# Mutating a nanobody against a YlxR domain-containing protein

The target is a YlxR domain-containing protein from Eubacteriales: MKKKPQRSCVSCRTVREKKDLLRVVVTPEGDVVYDPSGKMAGRGAYLCPNEECITQELKKAAKLSKGLKKPLTEEEIKALAQSLLGSIKES

The starting nanobody, numbered sequentially rather than by an antibody scheme: EVQLVESGGGLVQPGRSLTLSCAASGFTISNAILGWYRQAPGKQRELVAAIIAGFTDYADSVKGRFTISRDNAKNSIYLQMNSLRPEDTALYYCAALSLPSKEPYWGQGTQVTVSS

A model of the two together, with the target as the first chain:
């Protein structure tokens, strides 16, 4: 049986199973997006799936920027928010 | 049990307004990504408006006419639709992605018909 990988939330540092966190990725093209699959190529950082952690990083992405090793512009934060919103897909 | 229940649809003339409501039960909307989708006959369902953590976004075709809002105390979201056009005719769905479970939930939909 495979070990369940764990990651810490960049905002609150709580350790959870990887599947229970939101993965944010910087793609090879340089886009900052939500990765619902967990398998997109690029540098990733993780957030708890709760309003407090998400709100803090959407207002000011200091800890998310550290985790991604990339400063985030307001445009990139908006694109991340749009990517999260787009995860409510057609089923 | 998780439920999303839409209301407020109807038949209206072009240029008029409607407000759609979506009442959520079985989860707290403050812990969710929330949106309104619409589907016209023969077309794919499209995102109309969405809200997460106070951040909102809109389809280009509705920008400036539609406003999504949230009332955490009533555990409800709303879509204010102004300056309605015949092309806004569709079945409108409330949708949520629960952040704890990351599971999508959909309402049954409410019909909006914009016609002379």
């Amino acid at each position: 049986m495979k070990k369940k990988p764990q990651r810490s939330c960049v905002s609150c540092r709580t350790v959870r199973e990887k599947k229970d966190l939101l993965r944010v990725v910087v793609t090879p093209e340089g886009d900052v997006v939500y990765d619902p699959s967990g398998k997109m190529a690029g540098r990733g950082a993780y957030l708890c799936p709760n309003e407090e952690c998400i709100t803090q990083e959407l207002k000011k992405a200091a800890k998310l920027s550290k985790g991604l090793k990339k400063p985030l512009t307001e445009e990139e934060i908006k694109a991340l928010a749009q990517s999260l919103l787009g995860s409510i897909k057609e089923s | 049990e998780v439920q999303l229940v839409e209301s407020g649809g109807g038949l209206v003339q072009p240029g008029r307004s409607l407000t759609l409501s979506c009442a959520a039960s079985g989860f707290t909307i403050s812990n969710a990504i929330l949106g309104w989708y619409r589907q016209a006959p023969g077309k794919q369902r499209e995102l109309v408006a969405a809200i997460i953590a106070g951040f909102t976004d809109y389809a280009d075709s509705v920008k400036g006419r539609f406003t999504i809002s949230r009332d955490n105390a009533k555990n409800s979201i709303y879509l204010q639709m102004n300056s309605l056009r015949p092309e806004d005719t569709a079945l409108y769905y409330c949708a949520a992605l629960s952040l704890p479970s990351k599971e999508p939930y959909w309402g049954q939909g409410t019909q909006v018909t914009v016609s002379s």

All structures and outcomes here are computed predictions, not laboratory measurements.

## S30D+L99N+P100A

How should S30D+L99N+P100A rank against the starting nanobody in predicted binding?

Below it. Originally, binder Leu99 rests against target Leu22, while Ser30 and Pro100 graze the target's Glu51 and Pro49. The variant cannot be placed reliably. Making position 99 polar may cost a hydrophobic contact, but no mutation is isolated.

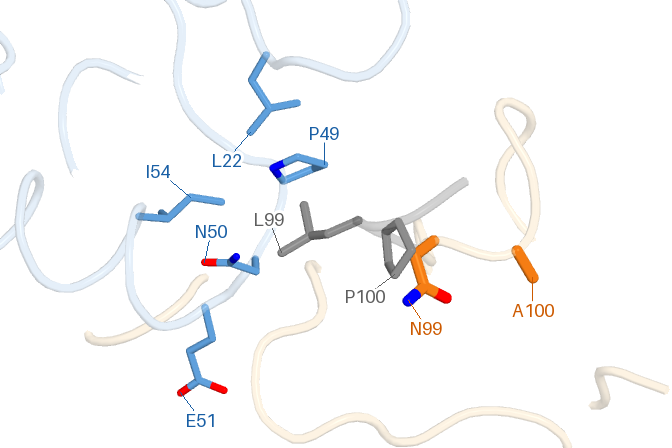
L99N and P100A on the earlier pose near target Leu22 and Pro49, with old side chains gray, new ones orange and target residues blue. The close-ups each come from a single predicted structure, whose polar contacts are dashed; the description keeps to bonds found in a majority of the models.

## F55N+L97E+L99Y

If you tried F55N+L97E+L99Y, what would you expect for binding?

A predicted decline. Binder Phe55, Leu97 and Leu99 originally cover target Ala81, Ser87/Ile88 and Leu22, respectively. Asparagine and glutamate probably suit these largely nonpolar surfaces poorly, though the variant's arrangement is uncertain.

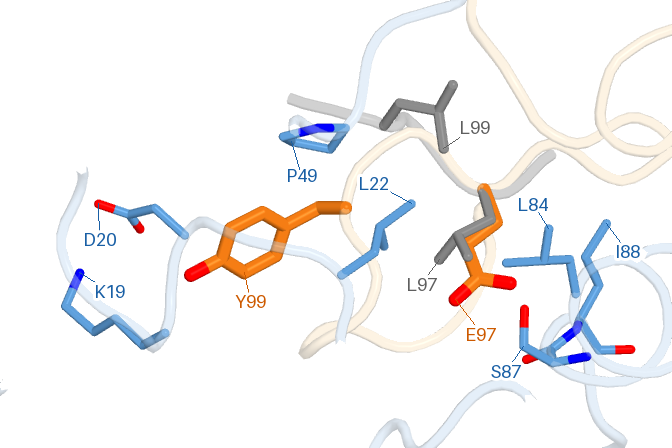
L99Y and L97E on the earlier pose, near target Leu22, Ser87 and Ile88.

## G35L+P100L

Which direction does predicted binding move with G35L+P100L?

Downward. Binder Gly35 and Pro100 only skim target Ile88 and Pro49, and no dependable pose emerges with the leucines. Position 35 may lack room for a large side chain.

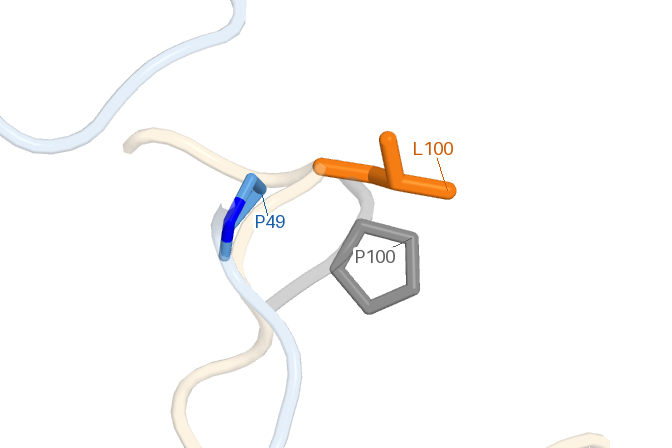
P100L on the earlier pose, beside target Pro49.

## F55M

Where does F55M rank in modelled binding?

About level with the start, which remains the current lead. Methionine sits against target Ala81 as phenylalanine does, suggesting that this CDR2 contact needs no aromatic ring.

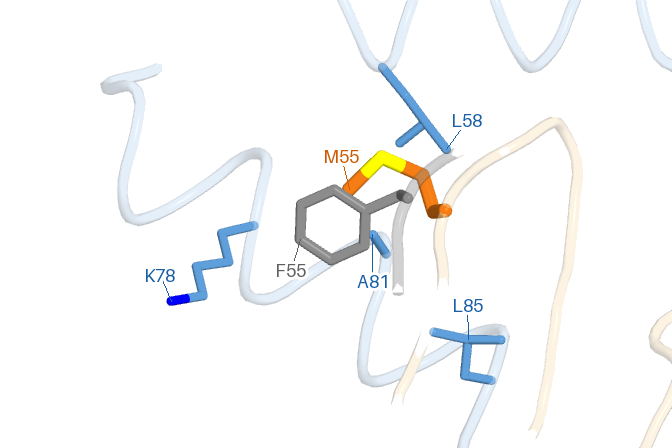
F55M among target Leu58, Lys78, Ala81 and Leu85.

## G54D

What outcome would you anticipate from G54D?

A predicted improvement, making this the current lead. Gly54 in CDR2 has no consistent partner, whereas aspartate brushes target Lys59, whose positive charge may attract it. Elsewhere, binder Ile52 and Phe55 gain contacts with target Leu58 and Ile77. A salt bridge forms between binder Asp57 and target Lys89, while the one between binder Arg70 and target Glu51 disappears. The benefit may therefore be partly indirect.

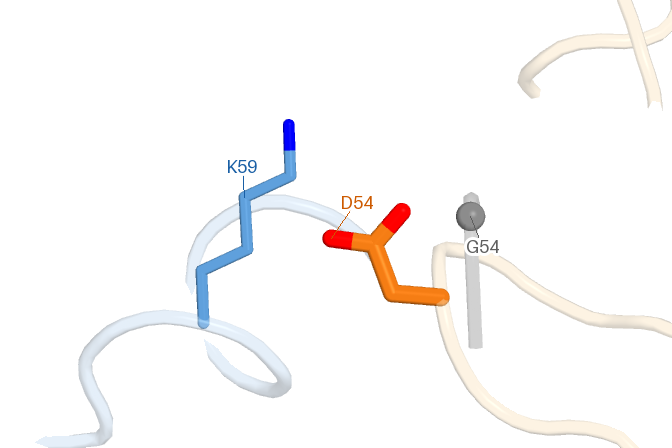
G54D beside target Lys59.

## A53G+L97K

Which way does computed binding go with A53G+L97K?

Down. Binder Lys97 keeps leucine's contacts with target Ser87 and Ile88 and adds a hydrogen bond to the Ser87 backbone, while position 53 stays marginal. Binder Arg70 regains its salt bridge, but CDR2 trades contacts, with Phe55 leaving target Ile77 and Lys78. These mixed changes offer no clear cause.

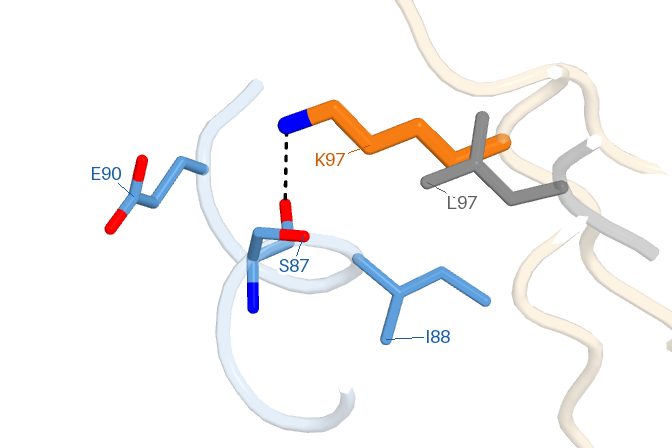
L97K near target Ser87, Ile88 and Glu90.

## N31D

How should N31D rank against the current lead?

Below it in predicted binding. Asn31 in CDR1 lies against target Asn50 and hydrogen-bonds to the backbone of target Glu51. Aspartate only grazes this stretch, so the loosened contact plausibly explains the decline in this setting.

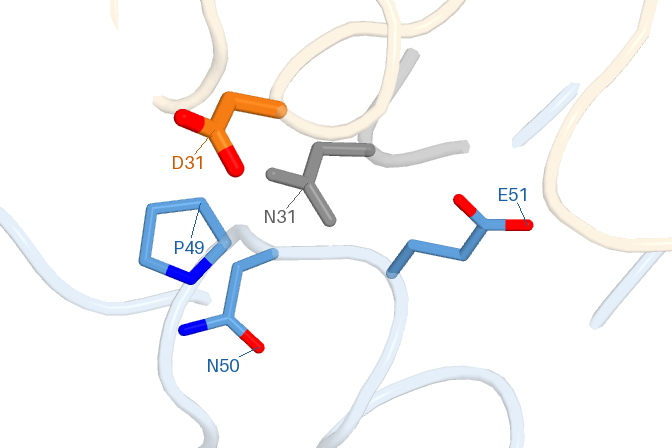
N31D beside target Pro49, Asn50 and Glu51.

## A95Y+L99Q

What would you expect if you tried A95Y+L99Q?

A large predicted decline, with no trustworthy pose. In the lead's CDR3, Ala95 just reaches target Ile88 and Leu99 meets target Leu22. Tyrosine may crowd the first site, and glutamine may be too polar for the second.

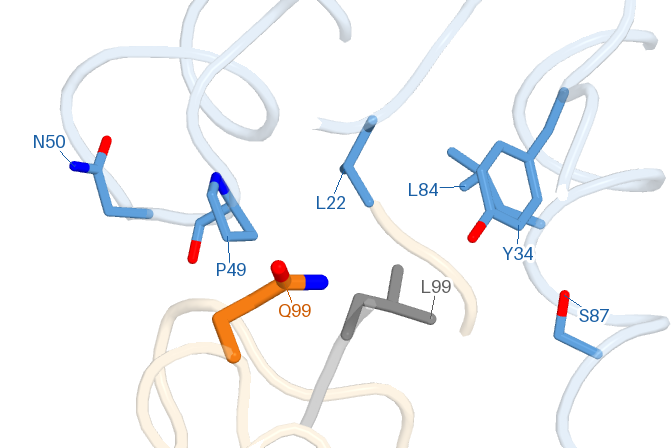
L99Q on the earlier pose, near target Leu22, Tyr34 and Pro49.

## I52W+L97T

Where does I52W+L97T take predicted binding?

Sharply downward. Binder Ile52 normally nestles among target Leu58, Leu84 and Leu85, and binder Leu97 covers target Ser87 and Ile88. Tryptophan may be too bulky and threonine too short and polar, but the variant's placement is too uncertain to tell.

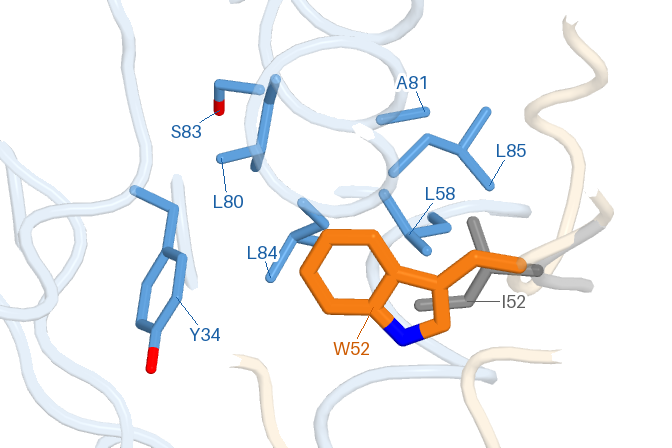
I52W on the earlier pose, among target Leu58, Leu84 and Leu85.

## N31D+I52L+P104I

How does N31D+I52L+P104I compare with the current lead?

It ranks higher in predicted binding, and all three mutations carry forward. This time binder Asp31 preserves asparagine's contacts. Leu52 keeps target Leu84 and Leu85 but leaves Leu58, and Ile104 replaces proline against target Ser91.

Binder Arg70 recovers its salt bridge, Asp57 exchanges target Lys89 for Gln82, and Phe55 releases target Ile77 and Lys78. Since N31D alone fares worse, the gain probably depends on one or both accompanying mutations.

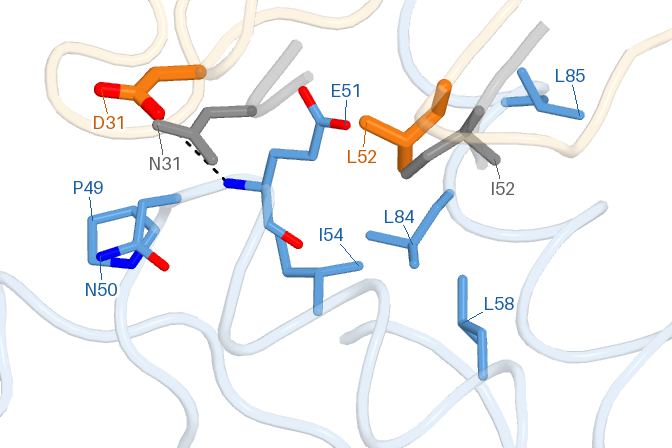
I52L and N31D with target Asn50, Glu51, Leu84 and Leu85.

## G35V+D57T+P100M

What would you anticipate for binding with G35V+D57T+P100M?

A steep predicted decline. Binder Val35 engages target Ile88 more fully than glycine, position 57 switches from target Gln82 to Leu85, and Met100 stays on target Pro49. Despite gains elsewhere, binder Asp31, Ile33 and Leu47 lose their packing against target Asn50, Leu85 and Ile88, respectively. Extra bulk at position 35 may disturb the surrounding fit.

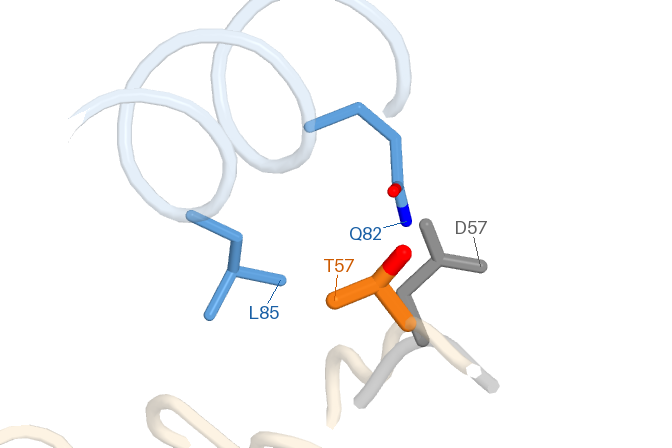
D57T near target Gln82 and Leu85.

## A32F

Which direction does modelled binding move with A32F?

Downward. Neither side chain at this CDR1 position consistently reaches the target, so the contacts leave the result unexplained.

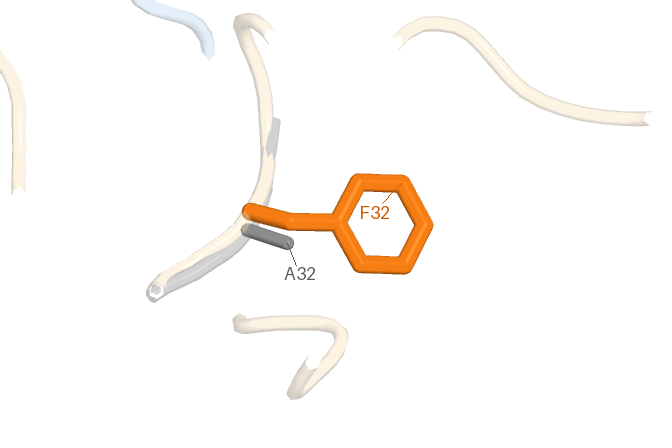
A32F, with no target residue close enough to draw.

## D31N+I33V+P100L

How should D31N+I33V+P100L rank in predicted binding?

Roughly level with the current lead, which stays. Binder Asn31 retains target Asn50 but lacks aspartate's hydrogen bond. The shorter Val33 holds target Leu85 and Ile88 but loses Leu84, and binder Leu52 loses target Leu85. Meanwhile, binder Leu100 reaches target Asp20 as well as Pro49, perhaps offsetting these losses.

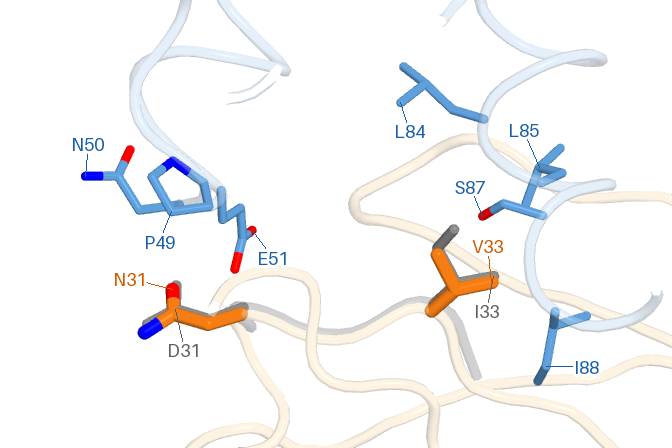
I33V and D31N with target Asn50, Glu51, Leu85 and Ile88.

## I104D

If you tried I104D, what would you expect?

A large drop in predicted binding. Ile104 in CDR3 leans on the target's terminal Ser91, and with aspartate no reliable complex emerges. Because proline also serves here, the position seems to prefer a nonpolar residue to a negative charge.

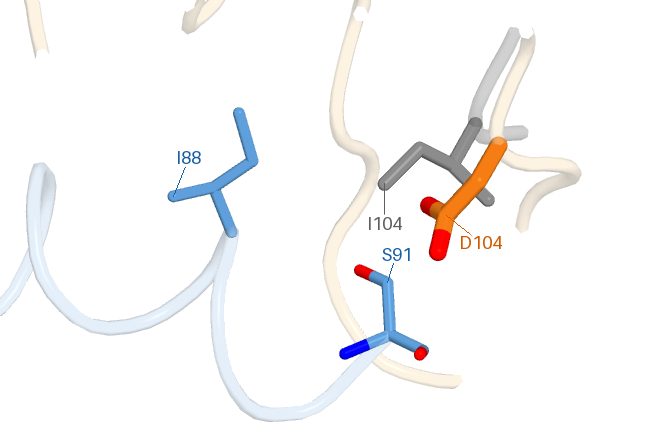
I104D on the earlier pose, near target Ile88 and Ser91.

## A50I

Which way does A50I move computed binding?

Far downward. Ala50 in CDR2 lightly meets target Leu85, while isoleucine presses on both Ala81 and Leu85, and the pose shifts. New contacts include a salt bridge from binder Asp54 to target Lys59, but CDR1 loses packing against target Asn50, Glu51 and Ile88. The larger side chain appears to wedge the binder out of position.

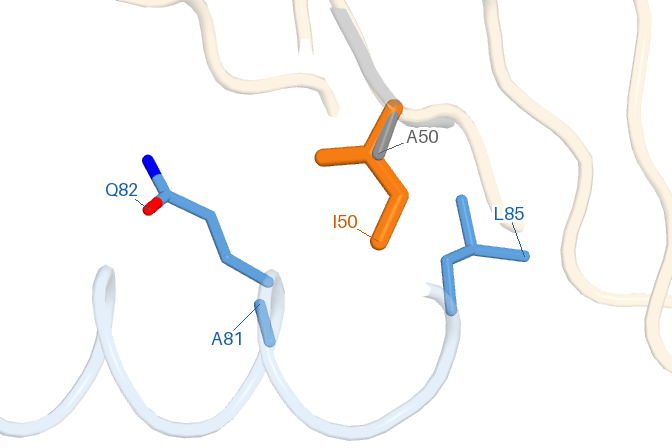
A50I near target Ala81, Gln82 and Leu85, with the old binder laid onto the new pose.

## D54G+P100M

Where does D54G+P100M stand against the current lead?

About level in predicted binding, so neither mutation is kept. Binder position 54 has no lasting contact either way, and methionine replaces proline against target Pro49. The earlier advantage of Asp54 may depend on context, or Met100 may compensate for its removal.

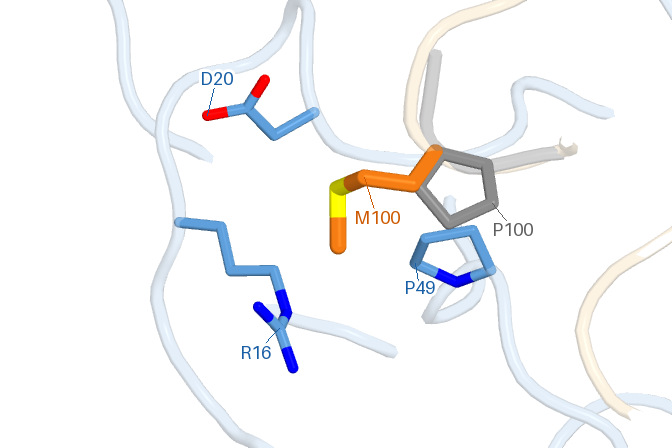
P100M near target Arg16, Asp20 and Pro49.

## I51T+K102A

What outcome would you anticipate with I51T+K102A?

A severe predicted decline, and the binder cannot be confidently positioned. In the lead, Ile51 skims target Leu85 and Lys102 lies along target Pro36. Alanine lacks lysine's reach, and threonine might unsettle CDR2, but their effects cannot be separated.

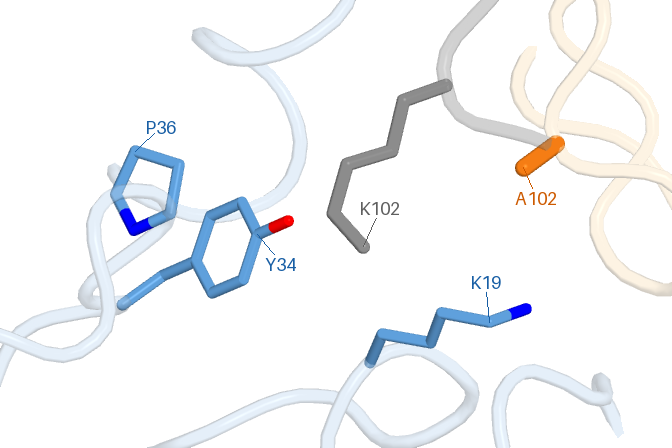
K102A near target Lys19, Tyr34 and Pro36.

## I29F+L52V

Which direction does predicted binding move with I29F+L52V?

Upward, and both mutations are kept. Binder Val52 contacts target Leu84 and Leu85 as leucine does, while position 29 has no regular partner before or after. Binder Asp31 gains packing against target Pro49. A subtle adjustment of the loops may be responsible, but neither mutation can take the credit alone.

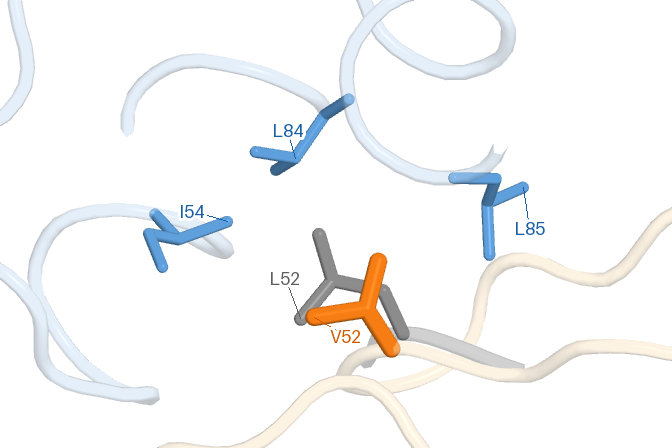
L52V among target Ile54, Leu84 and Leu85.

## What does this target want from a binder?

The best design overall carries I29F+N31D+I52V+G54D+P104I, has a confidently modelled interface and ranks far above the start in predicted binding.

Its sequence is: EVQLVESGGGLVQPGRSLTLSCAASGFTFSDAILGWYRQAPGKQRELVAAIVADFTDYADSVKGRFTISRDNAKNSIYLQMNSLRPEDTALYYCAALSLPSKEIYWGQGTQVTVSS

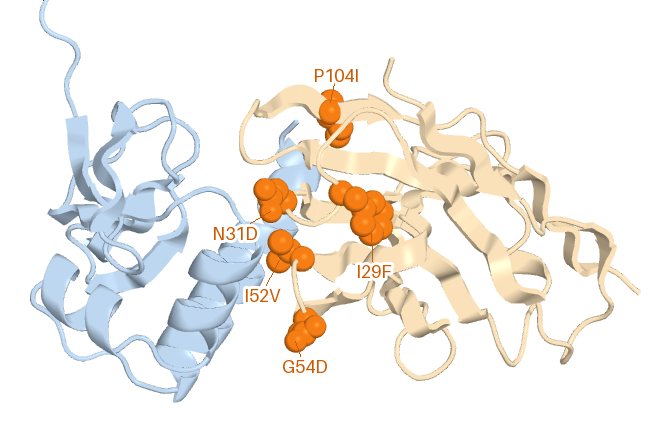
The final complex, with the target pale blue, the binder pale orange and side chains that differ from the start as orange spheres.

The predictions favor a hydrophobic face against the target helix bearing Ala81, Leu84, Leu85 and Ile88. Binder Ile33, Leu47, Val52 and Leu97 supply moderately sized aliphatic side chains, while position 55 accepts phenylalanine or methionine. In CDR3, they favor nonpolar Leu99 against target Leu22 and Pro49, and Ile104 against target Ser91. Binder Lys102 hydrogen-bonds to the backbone of target Lys19.

Other polar contacts center on target Glu51, which forms a salt bridge with binder Arg70 and hydrogen bonds with binder Asn72 and, through its backbone, Asp31. Binder Tyr37 hydrogen-bonds to the backbone of target Ile88. The value of aspartate at binder positions 31 and 54 appears to depend on context.

Single mutations argue against enlarging binder Ala32 or Ala50, or placing a negative charge at 104. Less directly, combined mutations argue against bulk at 35 and 95, tryptophan at 52, and polar or charged replacements at 97 and 99.